The binder, a nanobody, covers a patch of helices and adjoining loops on aminoglycoside phosphotransferase from Mycobacterium, where exposed hydrophobic side chains lie among charged ones. Every structure and binding outcome here is computed, and none has been measured.

Target sequence: MGVLERADDLAVRVFWFLGDHWLGHRSPTDEEVGELRAAAFQFSEEEAHGYDPLVARACDMATAVLELLSPLRTPDSVAKLKDASDAYQQARLR

Starting nanobody: QVQLVESGGGLVQAGGSLRLSCAASGYTRGIYEMGWFRQAPGKEREGVAAMLIGFGKPLYADSVKGRFTISRDKGKNTVYLQMDSLKPEDTATYYCAAAQPSPDNRFVRHWGQGTQVTVSS

The predicted pose of the binder on its target:
């Protein structure tokens, strides 16, 4: 509901997505991809420019998700998502 | 329903420039990515450039980086593709596309009619 709750939800979904894709060596289902996209879609540029640096890191994750799911993804798109997830987790600890 | 209206294609000599535009109208709520794909005869359709609308973030195919620039009208579902330093291998039909969420956590990609870009040597 609130932006921080949405940010934590996105972070959890990204964590499981990276684990399943990277460590589990299985393709995500269409439903898993759709849920990840929907979670990322809830964020916008306006939220990225708000006061809260943690929300800014969540928006970086959302951007990296949408890039990874775009036909214009690059070979490093998974690494970008991982970096954005790590940055969010670091920001969340403080 | 979303309608995409494109313009700006044509014939140009190598090294020249063209500017494509695409405006989305109709039920545009939730469009999160707009951009261009292209298809040359005998080849698969490939992504060229896109804008992640909610974030203002451009994405580019490696083959066009540094030569093409995608931009948007802030607050509107209109994107532009400035195509500079055009090469014969850029010759293709260019299709505007827009991605929009649909019910049940799915999405739909809407397509324009396509516009021809021809780059002569």
């Amino acid at each position: 509901m609130g932006v921080l709750e949405r940010a934590d939800d996105l972070a959890v979904r990204v964590f499981w997505f990276l684990g399943d894709h990277w460590l589990g060596h299985r393709s995500p289902t269409d439903e898993e991809v759709g849920e990840l996209r929907a979670a990322a879609f809830q964020f916008s540029e306006e939220e990225a420019h708000g006061y809260d640096p943690l929300v800014a890191r969540a928006c970086d994750m959302a951007t990296a998700v949408l890039e990874l799911l775009s036909p214009l993804r690059t070979p490093d798109s998974v690494a970008k998502l991982k970096d954005a997830s790590d940055a969010y987790q670091q920001a969340r600890l403080r | 329903q979303v309608q995409l209206v494109e313009s700006g294609g044509g014939l140009v000599q190598a090294g020249g420039s063209l500017r494509l535009s695409c405006a989305a109208s109709g039920y545009t709520r939730g469009i999160y990515e707009m951009g261009w794909f292209r298809q040359a005869p005998g080849k698969e359709r490939e992504g060229v450039a896109a804008m992640l609308i909610g974030f203002g973030k451009p994405l580019y195919a490696d083959s066009v980086k540094g030569r093409f620039t995608i931009s948007r009208d802030k607050g509107k579902n209109t994107v532009y593709l400035q195509m500079d330093s055009l090469k014969p291998e850029d010759t293709a039909t260019y299709y505007c596309a827009a991605a929009q969420p649909s019910p049940d956590n799915r999405f739909v990609r809407h397509w324009g009619q396509g516009t021809q870009v021809t780059v002569s040597s």

Numbering runs sequentially along each chain and follows no antibody scheme. Each mutant is built on and compared with the running best, initially the starting nanobody.

## Mutant 1: L59A

What does L59A, in the binder's CDR2, do to binding?

Prediction: The mutant is predicted to bind far worse. L59 packs against target E67 and L72, whereas A59 meets target R73 in a shifted pose. Binder E33 and F37 gain contacts around target L72, but packing on target F41, L66 and P71 is partly lost. Leucine's bulk probably helps hold the nanobody in register.

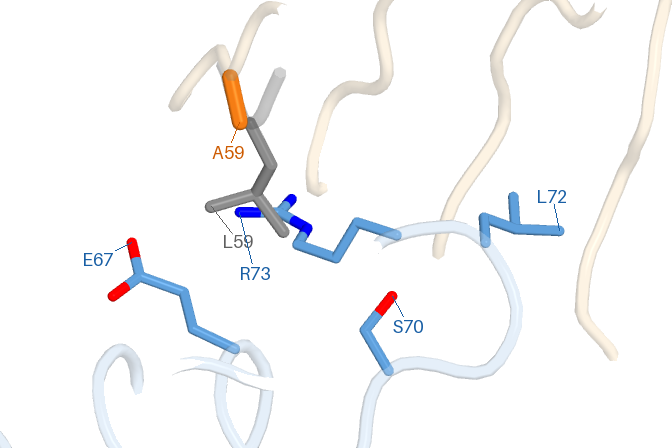
L59A is shown with the old side chain in gray, the new in orange, and target E67, S70, L72 and R73 in blue. Dashes in these pictures mark polar contacts in a single prediction; the text goes by what most predictions agree on, which may be fewer bonds.

## Mutant 2: E33V and L59A

What happens when E33V in CDR1 accompanies L59A?

Prediction: Predicted binding is greatly reduced, and no reliable pose emerges. Valine cannot make the hydrogen bond that binder E33 forms with target S70. Since L59A is already costly alone, the share due to E33V is unclear.

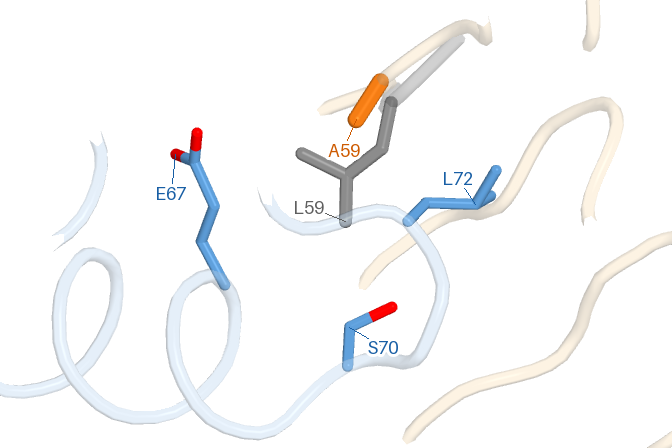
L59A, laid onto the earlier design's pose, appears with target E67, S70 and L72.

## Mutant 3: G56H and L59N

How do G56H and L59N, both in CDR2, fare together?

Prediction: This pair is predicted to bind much worse, with its placement uncertain. Binder G56 only grazes target E45, and histidine adds bulk there. Asparagine puts a polar amide where leucine meets target E67 and L72. Either substitution could be responsible.

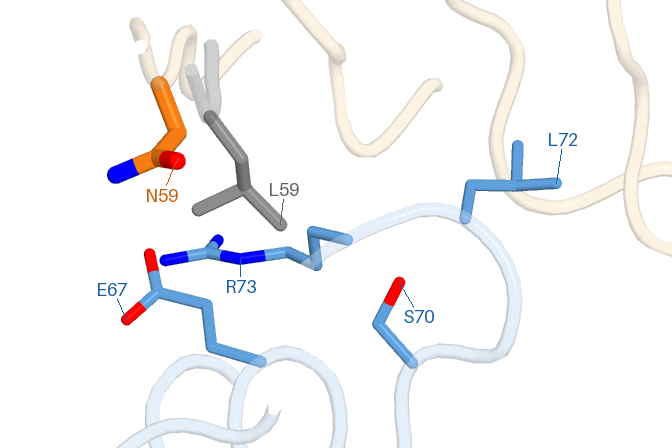
L59N is drawn with target E67, S70, L72 and R73.

## Mutant 4: Y32V

What is the effect of Y32V in CDR1?

Prediction: Predicted binding is reduced. Y32 hydrogen-bonds to target R37 and packs against R37, F41 and L66. Valine keeps the hydrophobic contacts with F41 and L66 but loses R37, suggesting that tyrosine's reach and hydroxyl matter.

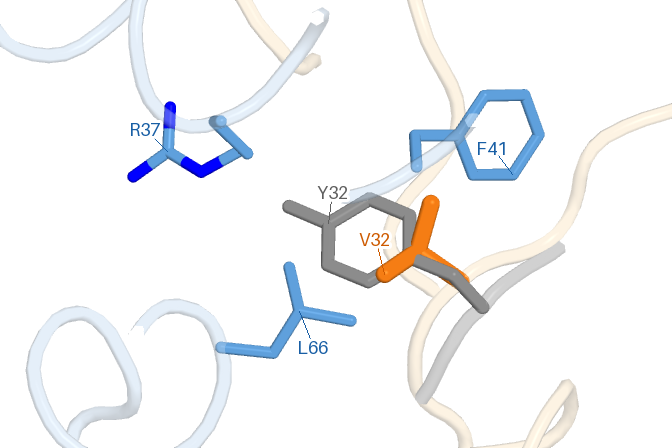
Y32V is shown beside target R37, F41 and L66.

## Mutant 5: F55V

How does the binder respond to F55V in CDR2?

Prediction: It is predicted to bind worse. F55 nestles among target F43, S44, C59, A62 and L66, while valine rests only on target T63. Although hydrophobic, valine appears too short to fill this largely nonpolar site.

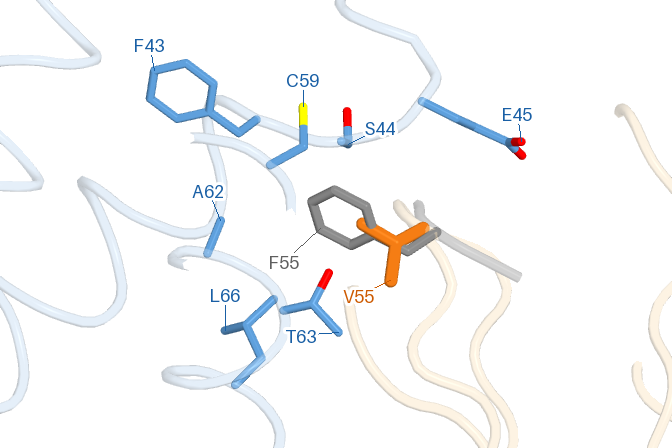
F55V appears with target residues including F43, C59, A62, T63 and L66.

## Mutant 6: P101F

What follows from P101F in CDR3?

Prediction: Predicted binding is essentially unchanged, so the substitution is not kept. Proline already packs against target F41; phenylalanine does too, and also reaches target A38. An added contact need not bring a gain.

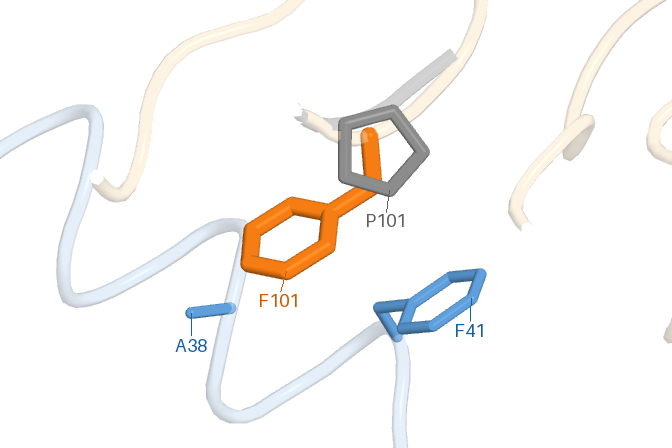
P101F is drawn with target A38 and F41.

## Mutant 7: Y32D

What does Y32D do in CDR1?

Prediction: The mutant is predicted to bind far worse and has no dependable pose. Aspartate might seem a partner for target R37, but it removes the ring and would bring a charge near target F41 and L66. Valine's milder result suggests that hydrophobic contact counts here.

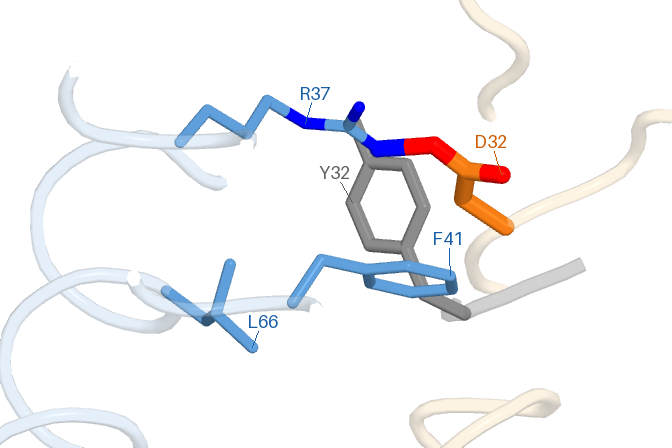
Y32D is shown with target R37, F41 and L66.

## Mutant 8: R109Y

How does R109Y in CDR3 affect binding?

Prediction: The tyrosine version is predicted to bind worse. Both side chains pack against target P71, so the contacts do not explain the decline.

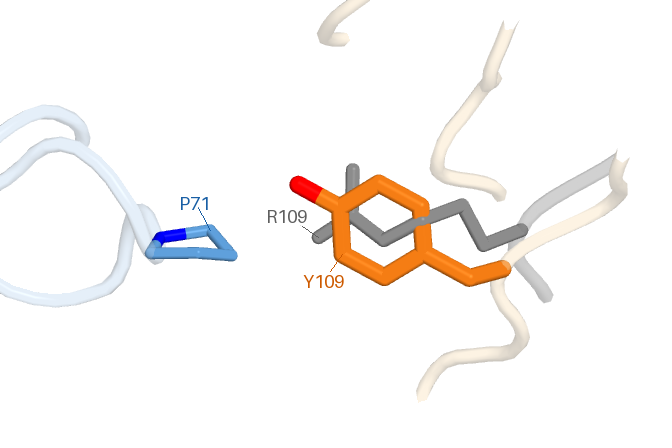
R109Y appears next to target P71.

## Mutant 9: G30N

What comes of G30N in CDR1?

Prediction: Predicted binding is improved, and this mutant becomes the running best. Glycine hardly reaches target F41, whereas asparagine packs against it. The added side chain probably covers more of that aromatic ring while remaining polar enough to face water.

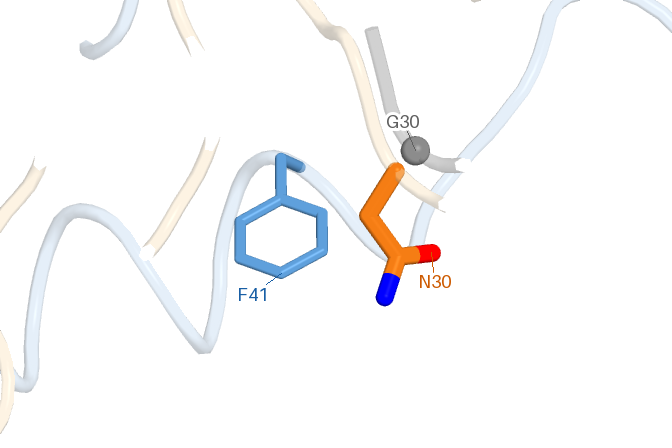
G30N is drawn beside target F41.

## Mutant 10: Y32V and A99R

What happens with Y32V in CDR1 plus A99R in CDR3?

Prediction: Predicted binding falls sharply, and the pose is unresolved. Y32V by itself gives up target R37, and binder A99 has no consistent target contact. The long, charged arginine may add to the damage, but it is never tested alone.

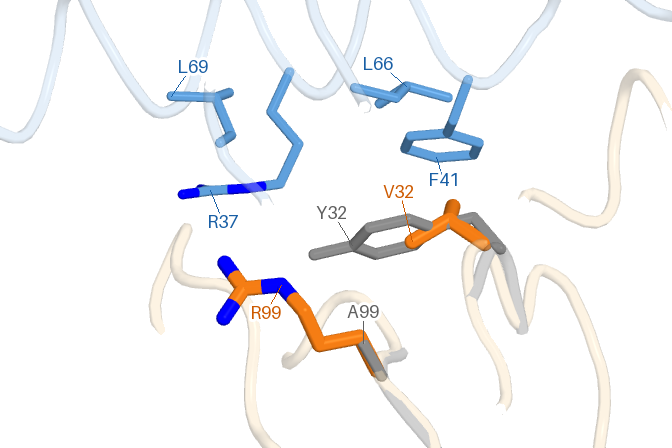
Y32V and A99R, laid onto the earlier design's pose, appear with target R37, F41, L66 and L69.

## Mutant 11: F55W and F107Y

How does the binder take F55W in CDR2 with F107Y in CDR3?

Prediction: It is predicted to bind far worse, without a trustworthy pose. Tryptophan may be too large for the site around target F43 and A62, while tyrosine adds a hydroxyl to the ring that packs on target R37. Their effects cannot be separated.

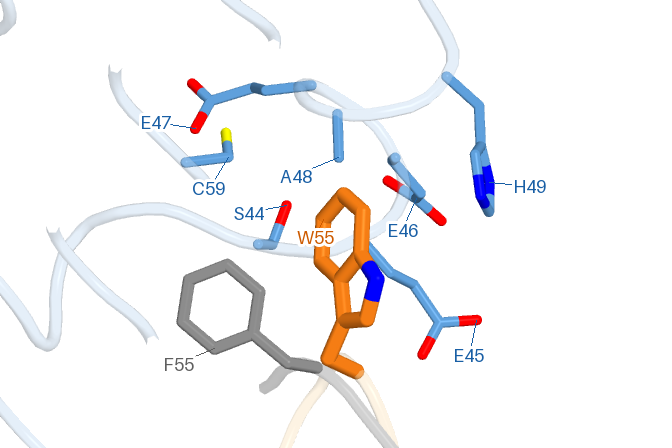
F55W, laid onto the earlier design's pose, is shown with target residues including S44, E45, H49 and C59.

## Mutant 12: F55T

What is the result of F55T in CDR2?

Prediction: Predicted binding is greatly reduced, and the nanobody cannot be placed with confidence. Threonine is about valine's size but carries a hydroxyl. It probably both underfills the site lined by target F43, A62 and L66 and suits its nonpolar character poorly.

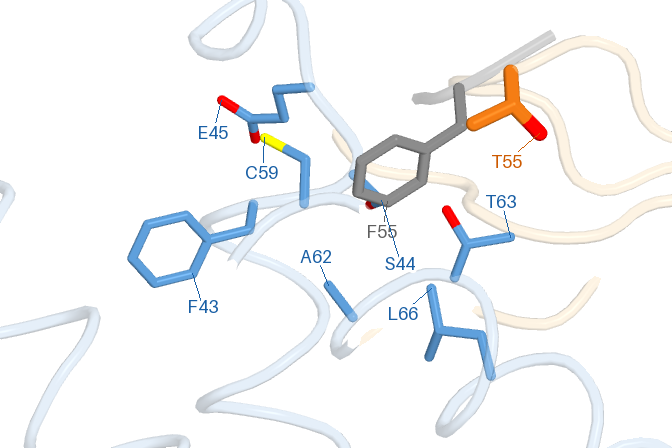
F55T is drawn with target residues including F43, C59, A62 and L66.

## Mutant 13: K57Y and P101I

What do K57Y in CDR2 and P101I in CDR3 do together?

Prediction: The pair is predicted to bind better and joins G30N in the running best. Binder I101 keeps proline's contact with target F41 and adds R37. K57 packs on target T63, whereas Y57 only brushes target E67, and binder N105 loses target G34. The extra packing at 101 is a plausible cause, but neither substitution is isolated.

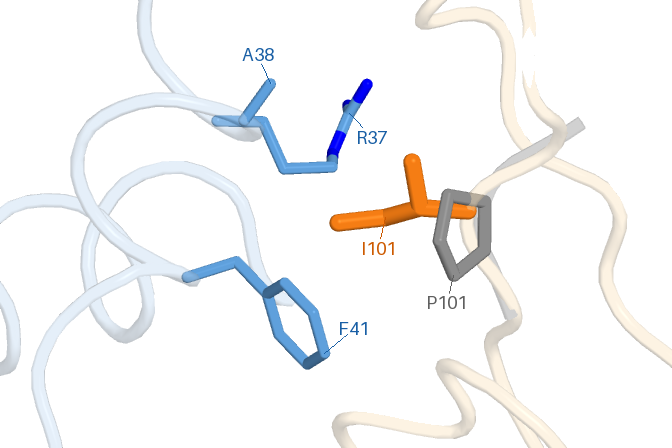
P101I appears with target R37, A38 and F41.

## Mutant 14: G54A

How does G54A in CDR2 fare?

Prediction: Predicted binding is reduced. The backbone hydrogen bond to the backbone of target E45 survives, so that contact does not explain the loss. Glycine may permit a loop shape or close approach that a methyl group hinders.

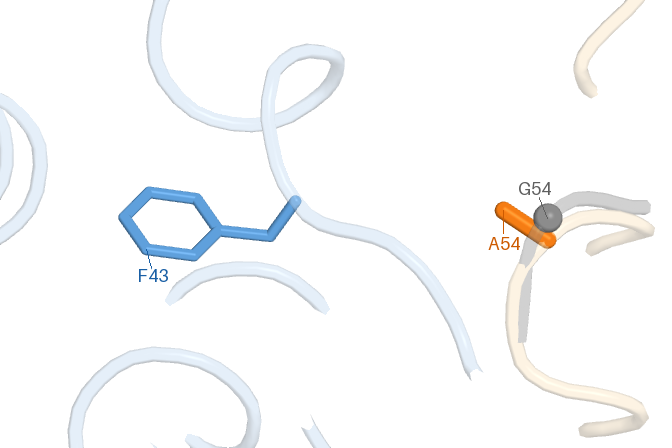
G54A is shown near target F43.

## Mutant 15: F107N

What does F107N in CDR3 change?

Prediction: This mutant is predicted to bind better and becomes the running best. Both residues pack against target R37, leaving the gain unexplained by contacts. A small polar amide may be more comfortable than a phenyl ring beside the charged arginine.

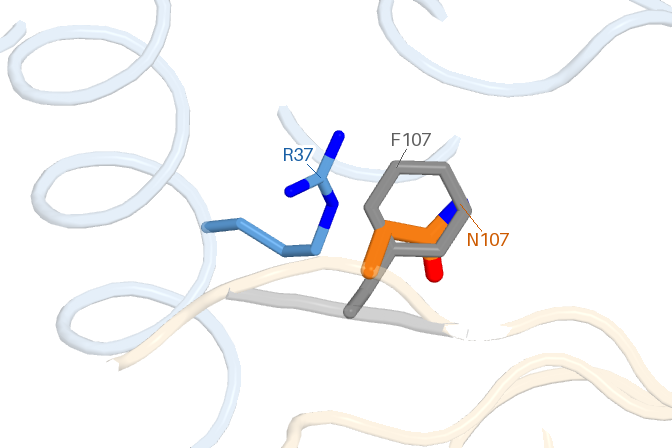
F107N is drawn next to target R37.

## Mutant 16: R109W

What is the effect of R109W in CDR3?

Prediction: Predicted binding is about the same, and R109 stays. Tryptophan packs on target P71 as arginine does, so a positive charge seems dispensable. The contacts do not reveal why tryptophan is tolerated when tyrosine, in an earlier design, is not.

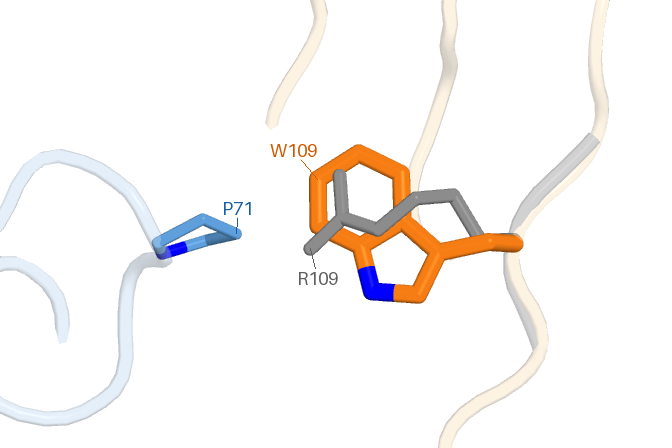
R109W appears beside target P71.

## Mutant 17: E33S

What follows from E33S in CDR1?

Prediction: The mutant is predicted to bind far worse, with no settled pose. Binder E33 hydrogen-bonds to target S70. Serine can form hydrogen bonds too, but it is uncharged and probably too short to reach.

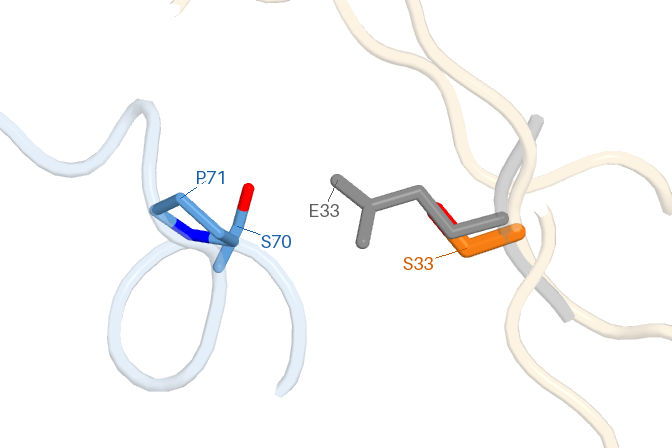
E33S, laid onto the earlier design's pose, is shown with target S70 and P71.

## What the target wants

The best design overall is mutant 15, which carries G30N, K57Y, P101I and F107N and is predicted to bind far better than the start.

Final nanobody: QVQLVESGGGLVQAGGSLRLSCAASGYTRNIYEMGWFRQAPGKEREGVAAMLIGFGYPLYADSVKGRFTISRDKGKNTVYLQMDSLKPEDTATYYCAAAQISPDNRNVRHWGQGTQVTVSS

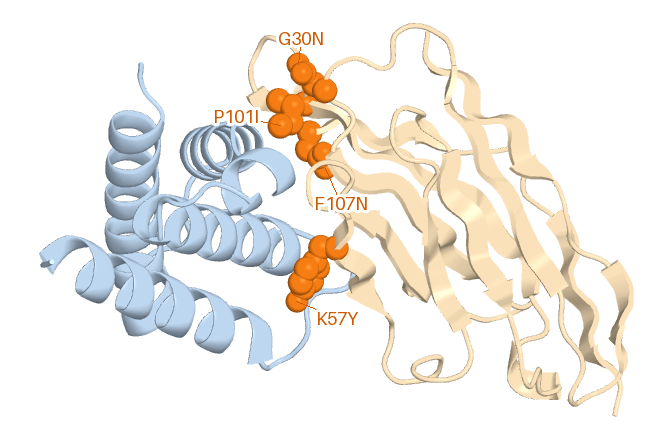
The final complex shows the target in pale blue, the binder in pale orange, and side chains that differ from the start as orange spheres.

In this model, binder Y57 rests on target T63 and binder N105 again meets target G34. The binder's framework residues R72 and K74, neither of them varied, form salt bridges with target E45.

The predictions favor keeping a core of binder residues: phenylalanine at 55 for the hydrophobic site around target F43, tyrosine at 32 to span target R37, F41 and L66, and leucine at 59 against target E67 and L72. They also favor glutamate at 33 for target S70, and glycine at 54, where the two backbones meet.

Around that core, they favor asparagine at binder 30 against target F41, asparagine at 107 beside target R37, and isoleucine at 101 paired with tyrosine at 57. Arginine and tryptophan serve about equally at 109. The predictions argue against shortening binder residues 32, 33, 55 or 59, placing a small polar or charged group at 32 or 55, adding a side chain at 54, or using tyrosine at 109.